# A minibinder for PTS sugar transporter subunit IIA

The target was PTS sugar transporter subunit IIA from an Omnitrophica bacterium.

Target sequence: MGSKPIARSRIIFKMRLSEYIFENQIIVGLKSKKKKEVLAELLSLLIRLKKISPRSKQKIISALLARERLGSTALGQGIAIPHTRLEIIKKPLIVVGISKQGIDFDSLDGEPVFVIFLILSPKNLEGVHLKILAGISKILRDKYFLNRLKEASKPKQVKELIKAQEKSLGR

Starting binder sequence: SEELMLKLVEESVKQFDFEKARSEAQKLYEAAKANSKVLFEVLILVFDGLDLIQSSEPGKRERVSEMVAEQFKETLEDILAS

The predicted pose of the binder on its target:
Amino acid sequence: MGSKPIARSRIIFKMRLSEYIFENQIIVGLKSKKKKEVLAELLSLLIRLKKISPRSKQKIISALLARERLGSTALGQGIAIPHTRLEIIKKPLIVVGISKQGIDFDSLDGEPVFVIFLILSPKNLEGVHLKILAGISKILRDKYFLNRLKEASKPKQVKELIKAQEKSLGR
Amino acid sequence: SEELMLKLVEESVKQFDFEKARSEAQKLYEAAKANSKVLFEVLILVFDGLDLIQSSEPGKRERVSEMVAEQFKETLEDILAS
């Protein structure tokens, strides 16, 4: 009885991005060239994997765009982390997308986006959403790592790069 | 300075002054658009942290505010250490 609360707290407290990022939720070679199109492209993958309902697609796009209107999630240097919280999401869902040609994502530096992390989070997991956002932002500060992501040719390479980068930062 | 502006936002969150926190965060967002990519990372956390606090049940708001302030502090310290 007394030992379980500590174990549960440590699991929640130690968030590893690699536990939320799956090879089949990575797209290398995004086709879209504009913000709304790429959000739809990323969500279509989750629909094919039956992680979200097709009927929810427009509600999720609307929520993502509403968050973007508060301030672009295109961080500069070719990165965007579009995200939202929704009641219909029961577990965090992350889709990683790599674009070779670049996407017009209304970036603060006016440059195209090449690496996208789409994050859908539950409304009722307090702090988890922020820890995921902070974790992704931290690994993407490394310009060498970011360049390796841009050059990746396969989802497996992307997954392995993220896992290695997270491990190198003690996560 | 950017560090001072971030600390002002953090203090507003700790005091549950959400209107001031949002106003200060908006000012930082506009300044970061012109000047600093490092501040952009922090501003994403501010906007989303405030949303968590404002959407939480009243009985949870103090605890949620403390979680947001701690994450903000950790992120700021990590950025400054690099």

Every structure and every effect on binding described here was computed rather than measured.

## The binder's helices 3 and 4

Trial 1 made four replacements in the starting design, the first template: E41W, L45F, Q71W and T75M. Predicted binding deteriorated. The binder's E41 had formed a salt bridge with target R141, whereas W41 only lay against target L75 and S137. In helix 4, W71 spread from target L130 onto G127 and K131, while F45 exchanged target L130 for L133 and S137. The lost charge pair may have mattered, but no single replacement could be blamed.

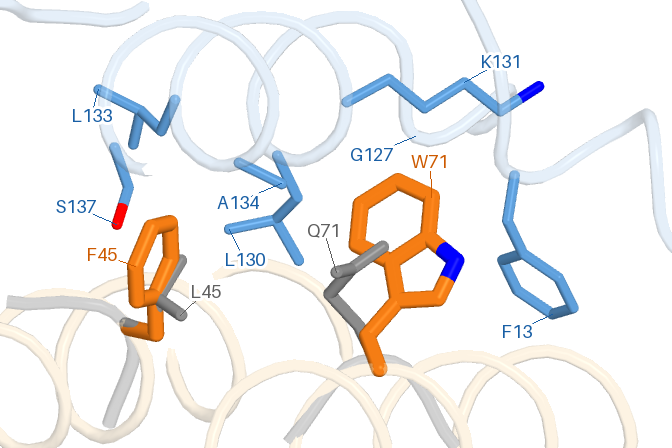
Q71W and L45F near target L130, K131, L133 and A134, with old side chains gray, new ones orange and target residues blue. The close-ups each come from a single predicted structure, whose polar contacts are dashed; only those that persist from model to model count as bonds in the text.

Trial 2 evaluated I44E, and this binder was predicted to bind far more weakly than the template. The binder's I44, in helix 3, had rested on target T73, L75 and I81; with glutamate there, no reliable pose emerged. A carboxylate would probably have shed water on this largely nonpolar patch without finding a compensating charge.

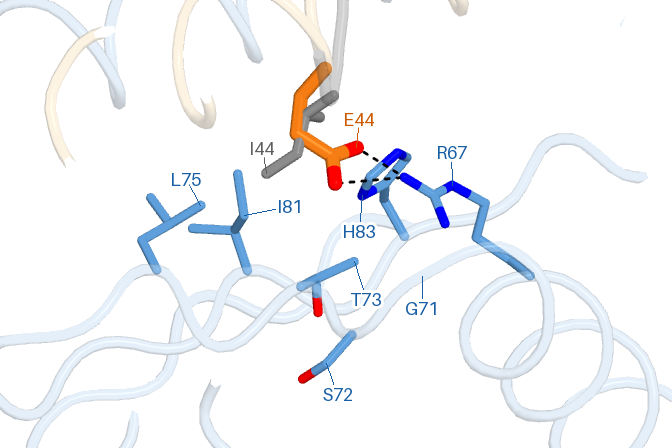
I44E beside target T73, L75 and I81.

What F40I did to predicted binding in trial 3 was strengthen it, and the variant became the template. One turn before binder I44, F40 had covered target S72, T73, L75 and L108. The smaller isoleucine kept only the two leucines, and binder K37 now reached target L75. Isoleucine may have fitted this pose more easily, though the contacts did not explain the gain.

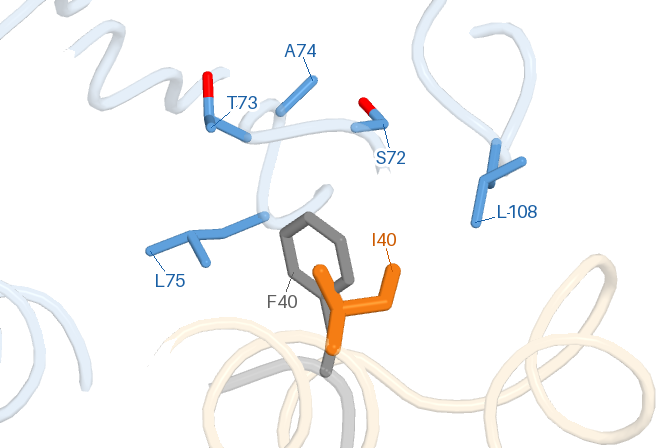
F40I among target S72, T73, L75 and L108.

In trial 4, the model indicated that E41Q weakened the interface. Glutamine is similar in size to glutamate but uncharged: the salt bridge to target R141 disappeared, and Q41 only grazed target S137 and R141. In this pose, the charge seemed to help anchor helix 3.

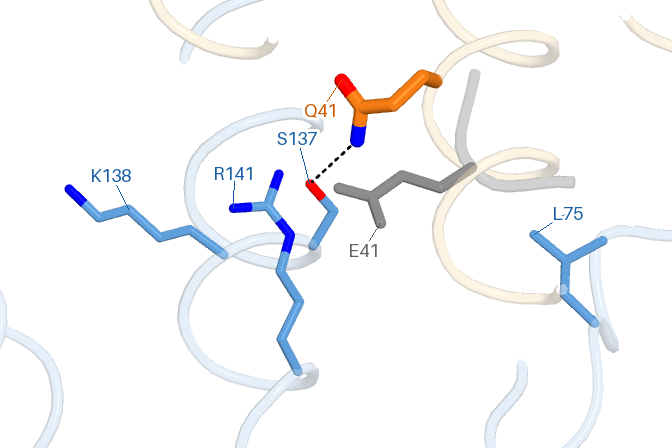
E41Q beside target S137 and R141.

## The end of helix 3 and its neighbours

Given L52V, V68T and D78K in trial 5, predicted binding dropped steeply. In the template, binder L52 had nestled among target R85, E126, H129 and L130, while in helix 4, V68 had touched target L130 and D78 had paired with target K138. The variant could not be placed with confidence. Shortening one nonpolar side chain, making another polar and reversing a charge could each have contributed.

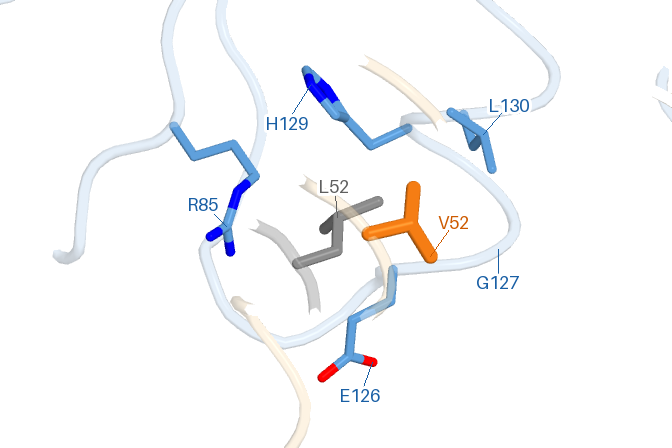
L52V near target R85, E126, H129 and L130, with the variant laid onto the template's pose.

Trial 6 combined L52G, D78S and I79V. Versus the template, this variant was predicted to be much the weaker binder, and it too lacked a dependable pose. Glycine removed the leucine side chain and tends to destabilize helices, and serine could not form a salt bridge with target K138. Binder I79 had only brushed target R141. Because this trial and the previous one both altered binder L52 and D78, their roles could not be separated.

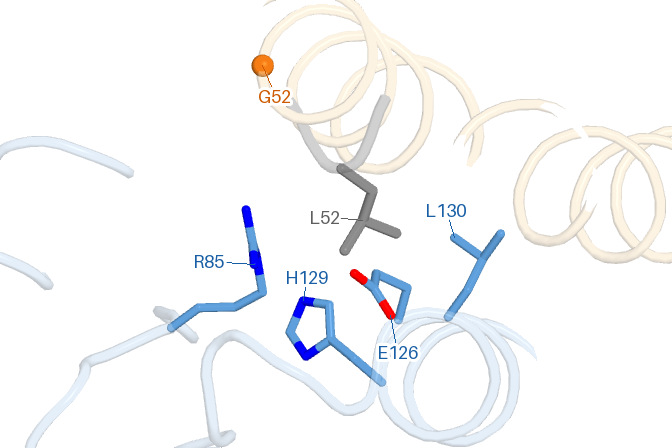
L52G near target R85, E126, H129 and L130, with the variant superimposed on the template's pose.

## The face of helix 3

For the variant with K37N, I40F, F47Y and Q71E in trial 7, computed binding deteriorated. Binder K37 had touched target L75 and hydrogen-bonded to the backbone of target L140; N37 bonded to target Q77 instead. The restored F40 met target L75, I81 and S137, Y47 hardly reached the target, and E71 gained a salt bridge to target K131. These plausible new contacts left the decline unexplained.

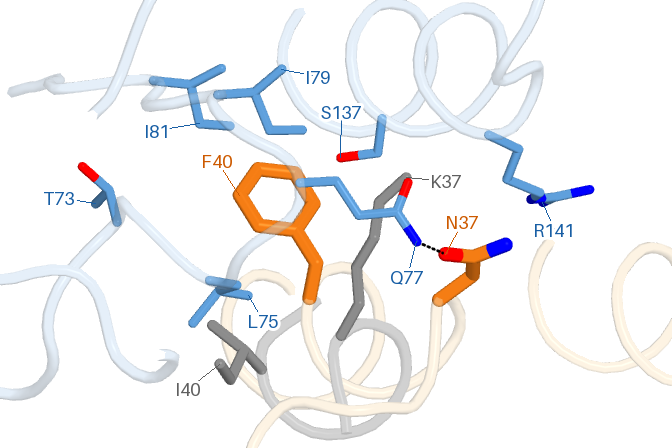
I40F and K37N near target L75, Q77, I81 and S137.

Trial 8 evaluated E41Q, F47Y and D48F together. This binder was predicted to bind more strongly, and it became the template. Binder D48 had made a salt bridge with target R67 and a hydrogen bond with target H83. F48 instead lay across target T73, L75, I81, H83 and L133, and the pose shifted. Binder D51 took over the pairing with R67, Y47 settled on target L75, and Q41 rested on target S137 and R141.

Covering a nonpolar patch while keeping a partner for the arginine probably helped, although no replacement was isolated. E41Q had been unfavorable alone, so its companions either outweighed it or changed its surroundings.

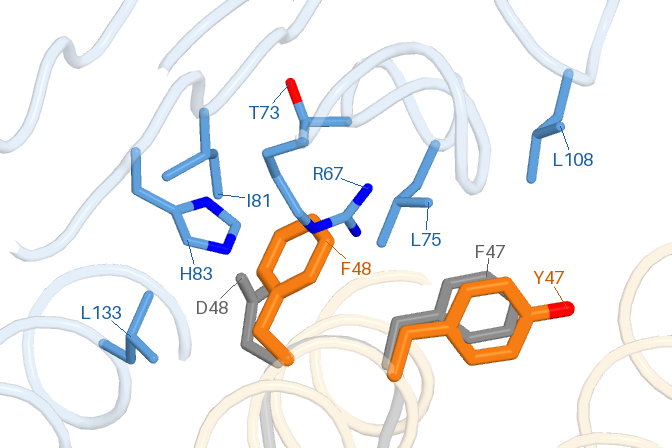
D48F and F47Y near target R67, L75, I81, H83 and L133, with the old binder laid onto the new pose.

In trial 9, I40F greatly strengthened predicted binding and was carried into the template. Binder I40 had been touching only target L75, whereas the ring also reached target G76 and Q77. Binder Y29 gained a hydrogen bond to target Q77, and Y47 reached target L108. This reversed trial 3, but the ring now faced different residues than at the start. The best size at position 40 apparently depended on the pose.

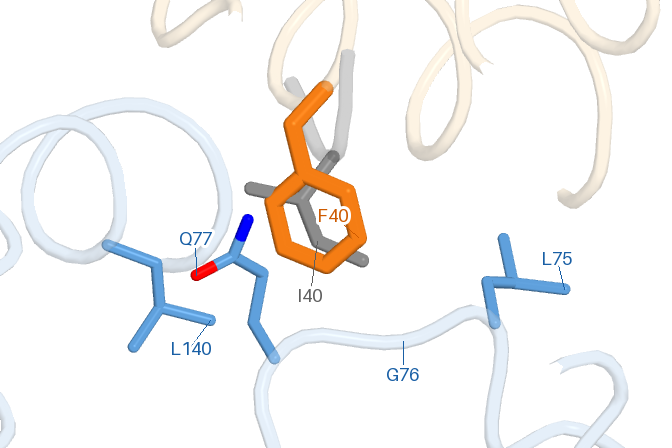
I40F against target L75, G76 and Q77.

Trial 10 introduced F48L, D51K, S56L and I79F, which the model indicated weakened the interface greatly. Binder L48 kept target I81, H83 and L133 but no longer reached T73 or L75. K51 put a positive charge beside target R67, losing both that salt bridge and a hydrogen bond to target H83. In the loop after helix 3, L56 could not keep serine's hydrogen bond to target R85, while F79 made no lasting contact. Any of the three losses might have been costly.

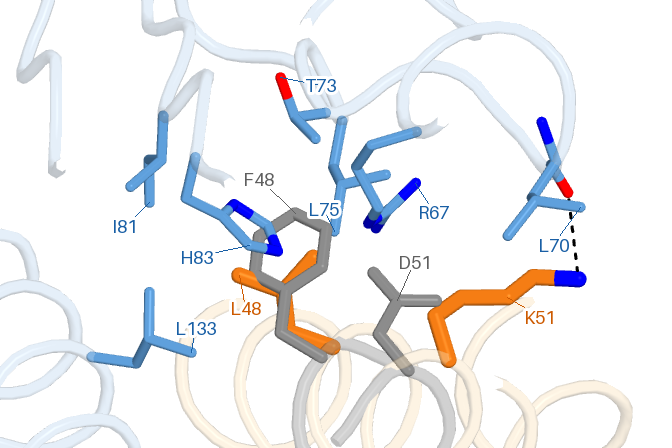
F48L and D51K near target R67, L75, I81 and H83.

## The start of helix 3

Given L4A, S36P, K37G and E62K in trial 11, predicted binding rose, and all four entered the template. Binder positions 4, 36 and 62 had no steady contact with the target before or after, and position 37 went from resting on target R141 to scarcely meeting it. Elsewhere, binder F40 gained target I79 and L140, and binder I44 also reached L140, while two hydrogen bonds to target Q77 were lost. Proline and glycine may have reshaped the start of helix 3, letting its nonpolar residues sit more snugly.

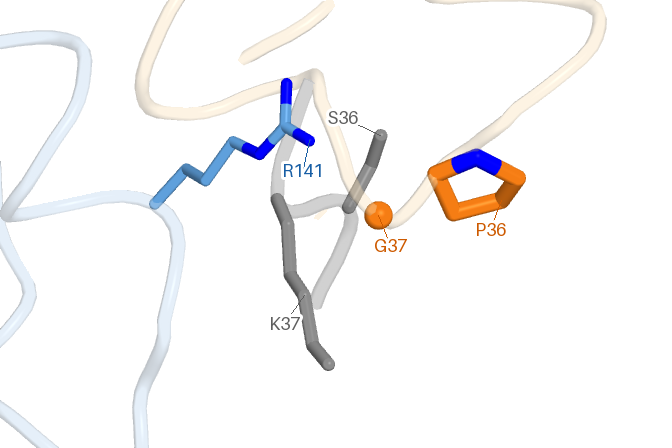
K37G and S36P near target R141.

Trial 12 made F40L, Q41W and L45V. Versus the template, this was expected to be a far weaker binder. Binder F40 had touched target L75, G76, Q77, I79 and L140, but leucine retained only L75. W41 lay against target R141 without glutamine's hydrogen bond, while V45 still met target A134. Binder I44 and F48 also lost contacts, suggesting that the combination loosened the packing along the helix.

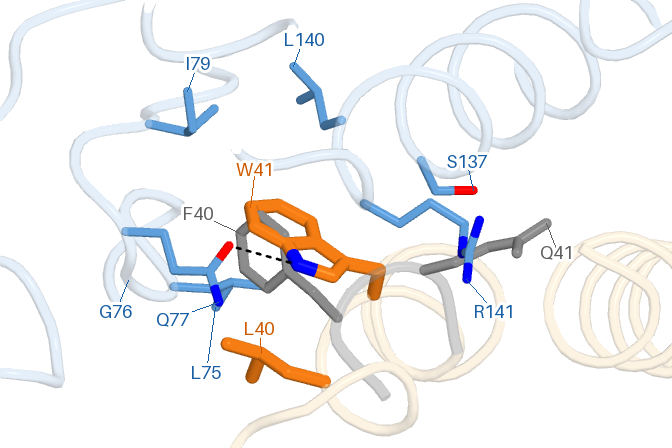
Q41W and F40L near target L75, Q77, L140 and R141.

## The central patch and the polar rim

For the variant with M5K, F48Y and S82G in trial 13, predicted binding deteriorated. Binder Y48 kept all of phenylalanine's partners and added a hydrogen bond to the backbone of target T73. In helix 1, K5 lost methionine's contact with target Q77, and the terminal G82 gave up a marginal one with target R141. Burying a hydroxyl may have cost more than its bond repaid, but the other replacements could also have been responsible.

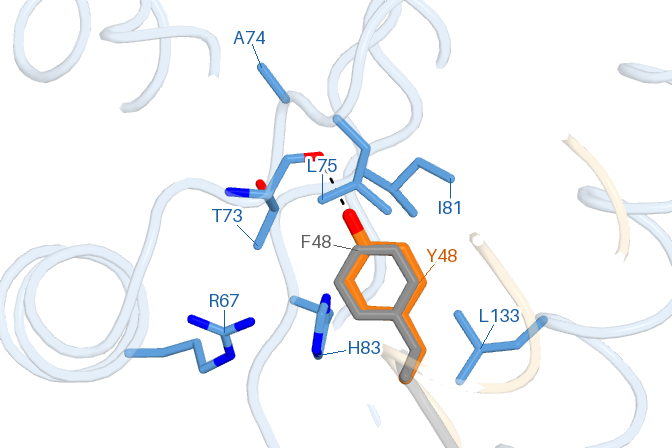
F48Y among target T73, L75, I81, H83 and L133.

Trial 14 evaluated Q71E, and this binder was predicted to bind about as strongly as the template, which was retained. Either side chain lay against target L130 and A134, and a hydrogen bond to target K131 became a salt bridge. Binder E74 already paired with that lysine, so a second acid may have had little to add.

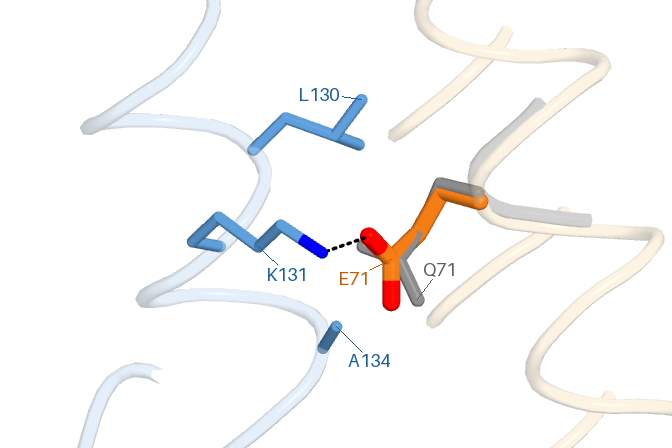
Q71E beside target L130, K131 and A134.

What S56D did to predicted binding in trial 15 was weaken it sharply. The binder's loop serine had hydrogen-bonded to target R85. Aspartate formed a salt bridge with that arginine but also sat close to the negative charge of target E126, and binder I44 lost target L140. Repulsion probably outweighed the new attraction, a reminder to consider every charge near a replacement.

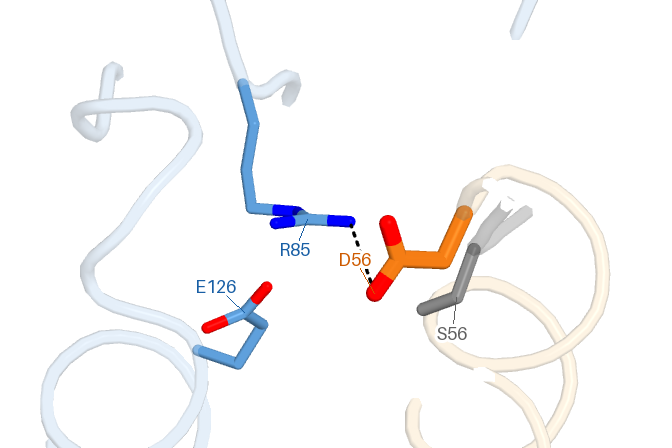
S56D near target R85 and E126.

In trial 16, the model indicated that F48M greatly weakened the interface. Methionine still touched target T73, L75, H83 and L133, but lost I81. Nonpolar character alone was apparently insufficient: the broad, rigid ring probably filled this site better than a flexible chain. Leucine had also covered less of the site in trial 10.

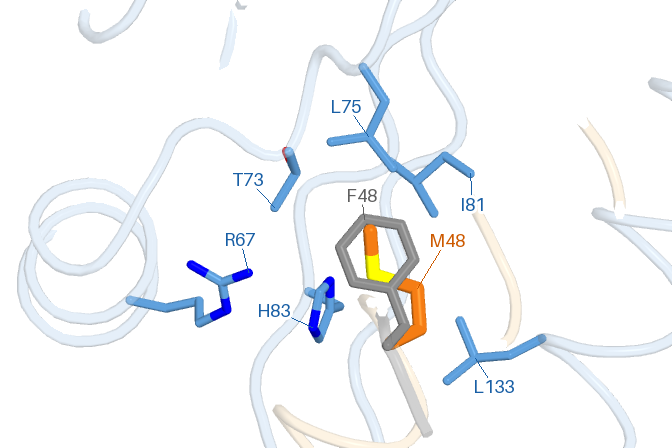
F48M among target T73, L75, I81, H83 and L133.

Given S56W in trial 17, predicted binding dropped steeply. Tryptophan lay against target R85 and E126, but serine's hydrogen bond to R85 vanished. So did one from binder S55 to the same arginine, and binder L52 lost target E126. Together with the aspartate and leucine variants, this suggested that the position suited a small, neutral side chain able to hydrogen-bond.

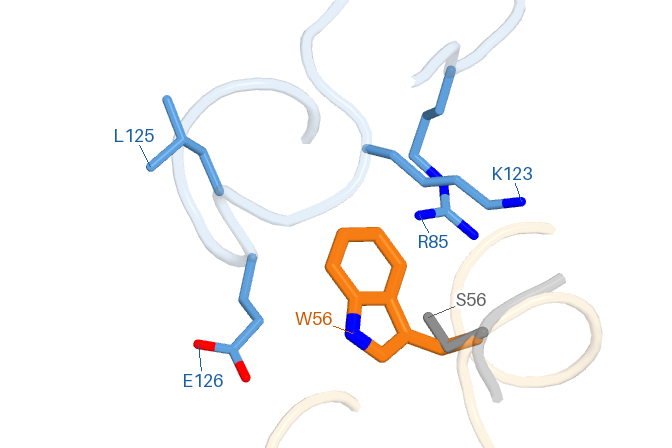
S56W against target R85 and E126.

## The interface as a whole

The best design was the template from trial 11, predicted to bind far better than the start and with a confidently modelled interface. It carried L4A, S36P, K37G, E41Q, F47Y, D48F and E62K, with position 40 back at phenylalanine.

Final binder sequence: SEEAMLKLVEESVKQFDFEKARSEAQKLYEAAKANPGVLFQVLILVYFGLDLIQSSEPGKRKRVSEMVAEQFKETLEDILAS

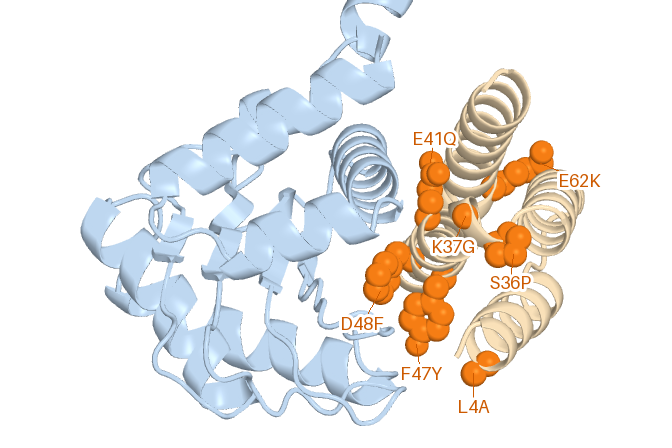
The final complex, with the target pale blue, the binder pale orange and side chains that differ from the start as orange spheres.

The predictions favored a nonpolar stripe along the binder's helix 3: F48 over target T73, L75, I81, H83 and L133, I44 beside it on target I81 and L140, and F40 against target L75 to Q77. Phenylalanine was preferred at position 40 only after the pose shifted. Binder L52 extended the stripe to target H129 and L130, though it was never replaced alone.

Around the stripe, the favored design matched the target's charged residues. Binder D51 paired with target R67, S55 and S56 with target R85, K60 and R63 with target E126, E74 with target K131, and D78 with target K138. Binder Q41 hydrogen-bonded to target R141, and position 71 accepted glutamine or glutamate.

The clearest things to avoid, according to the predictions, were an acid at binder position 44, a flexible chain in place of the ring at 48, and an acidic or bulky residue at 56. Evidence from combined replacements also argued, less firmly, against shrinking binder L52 or reversing the charge of binder D51 or D78.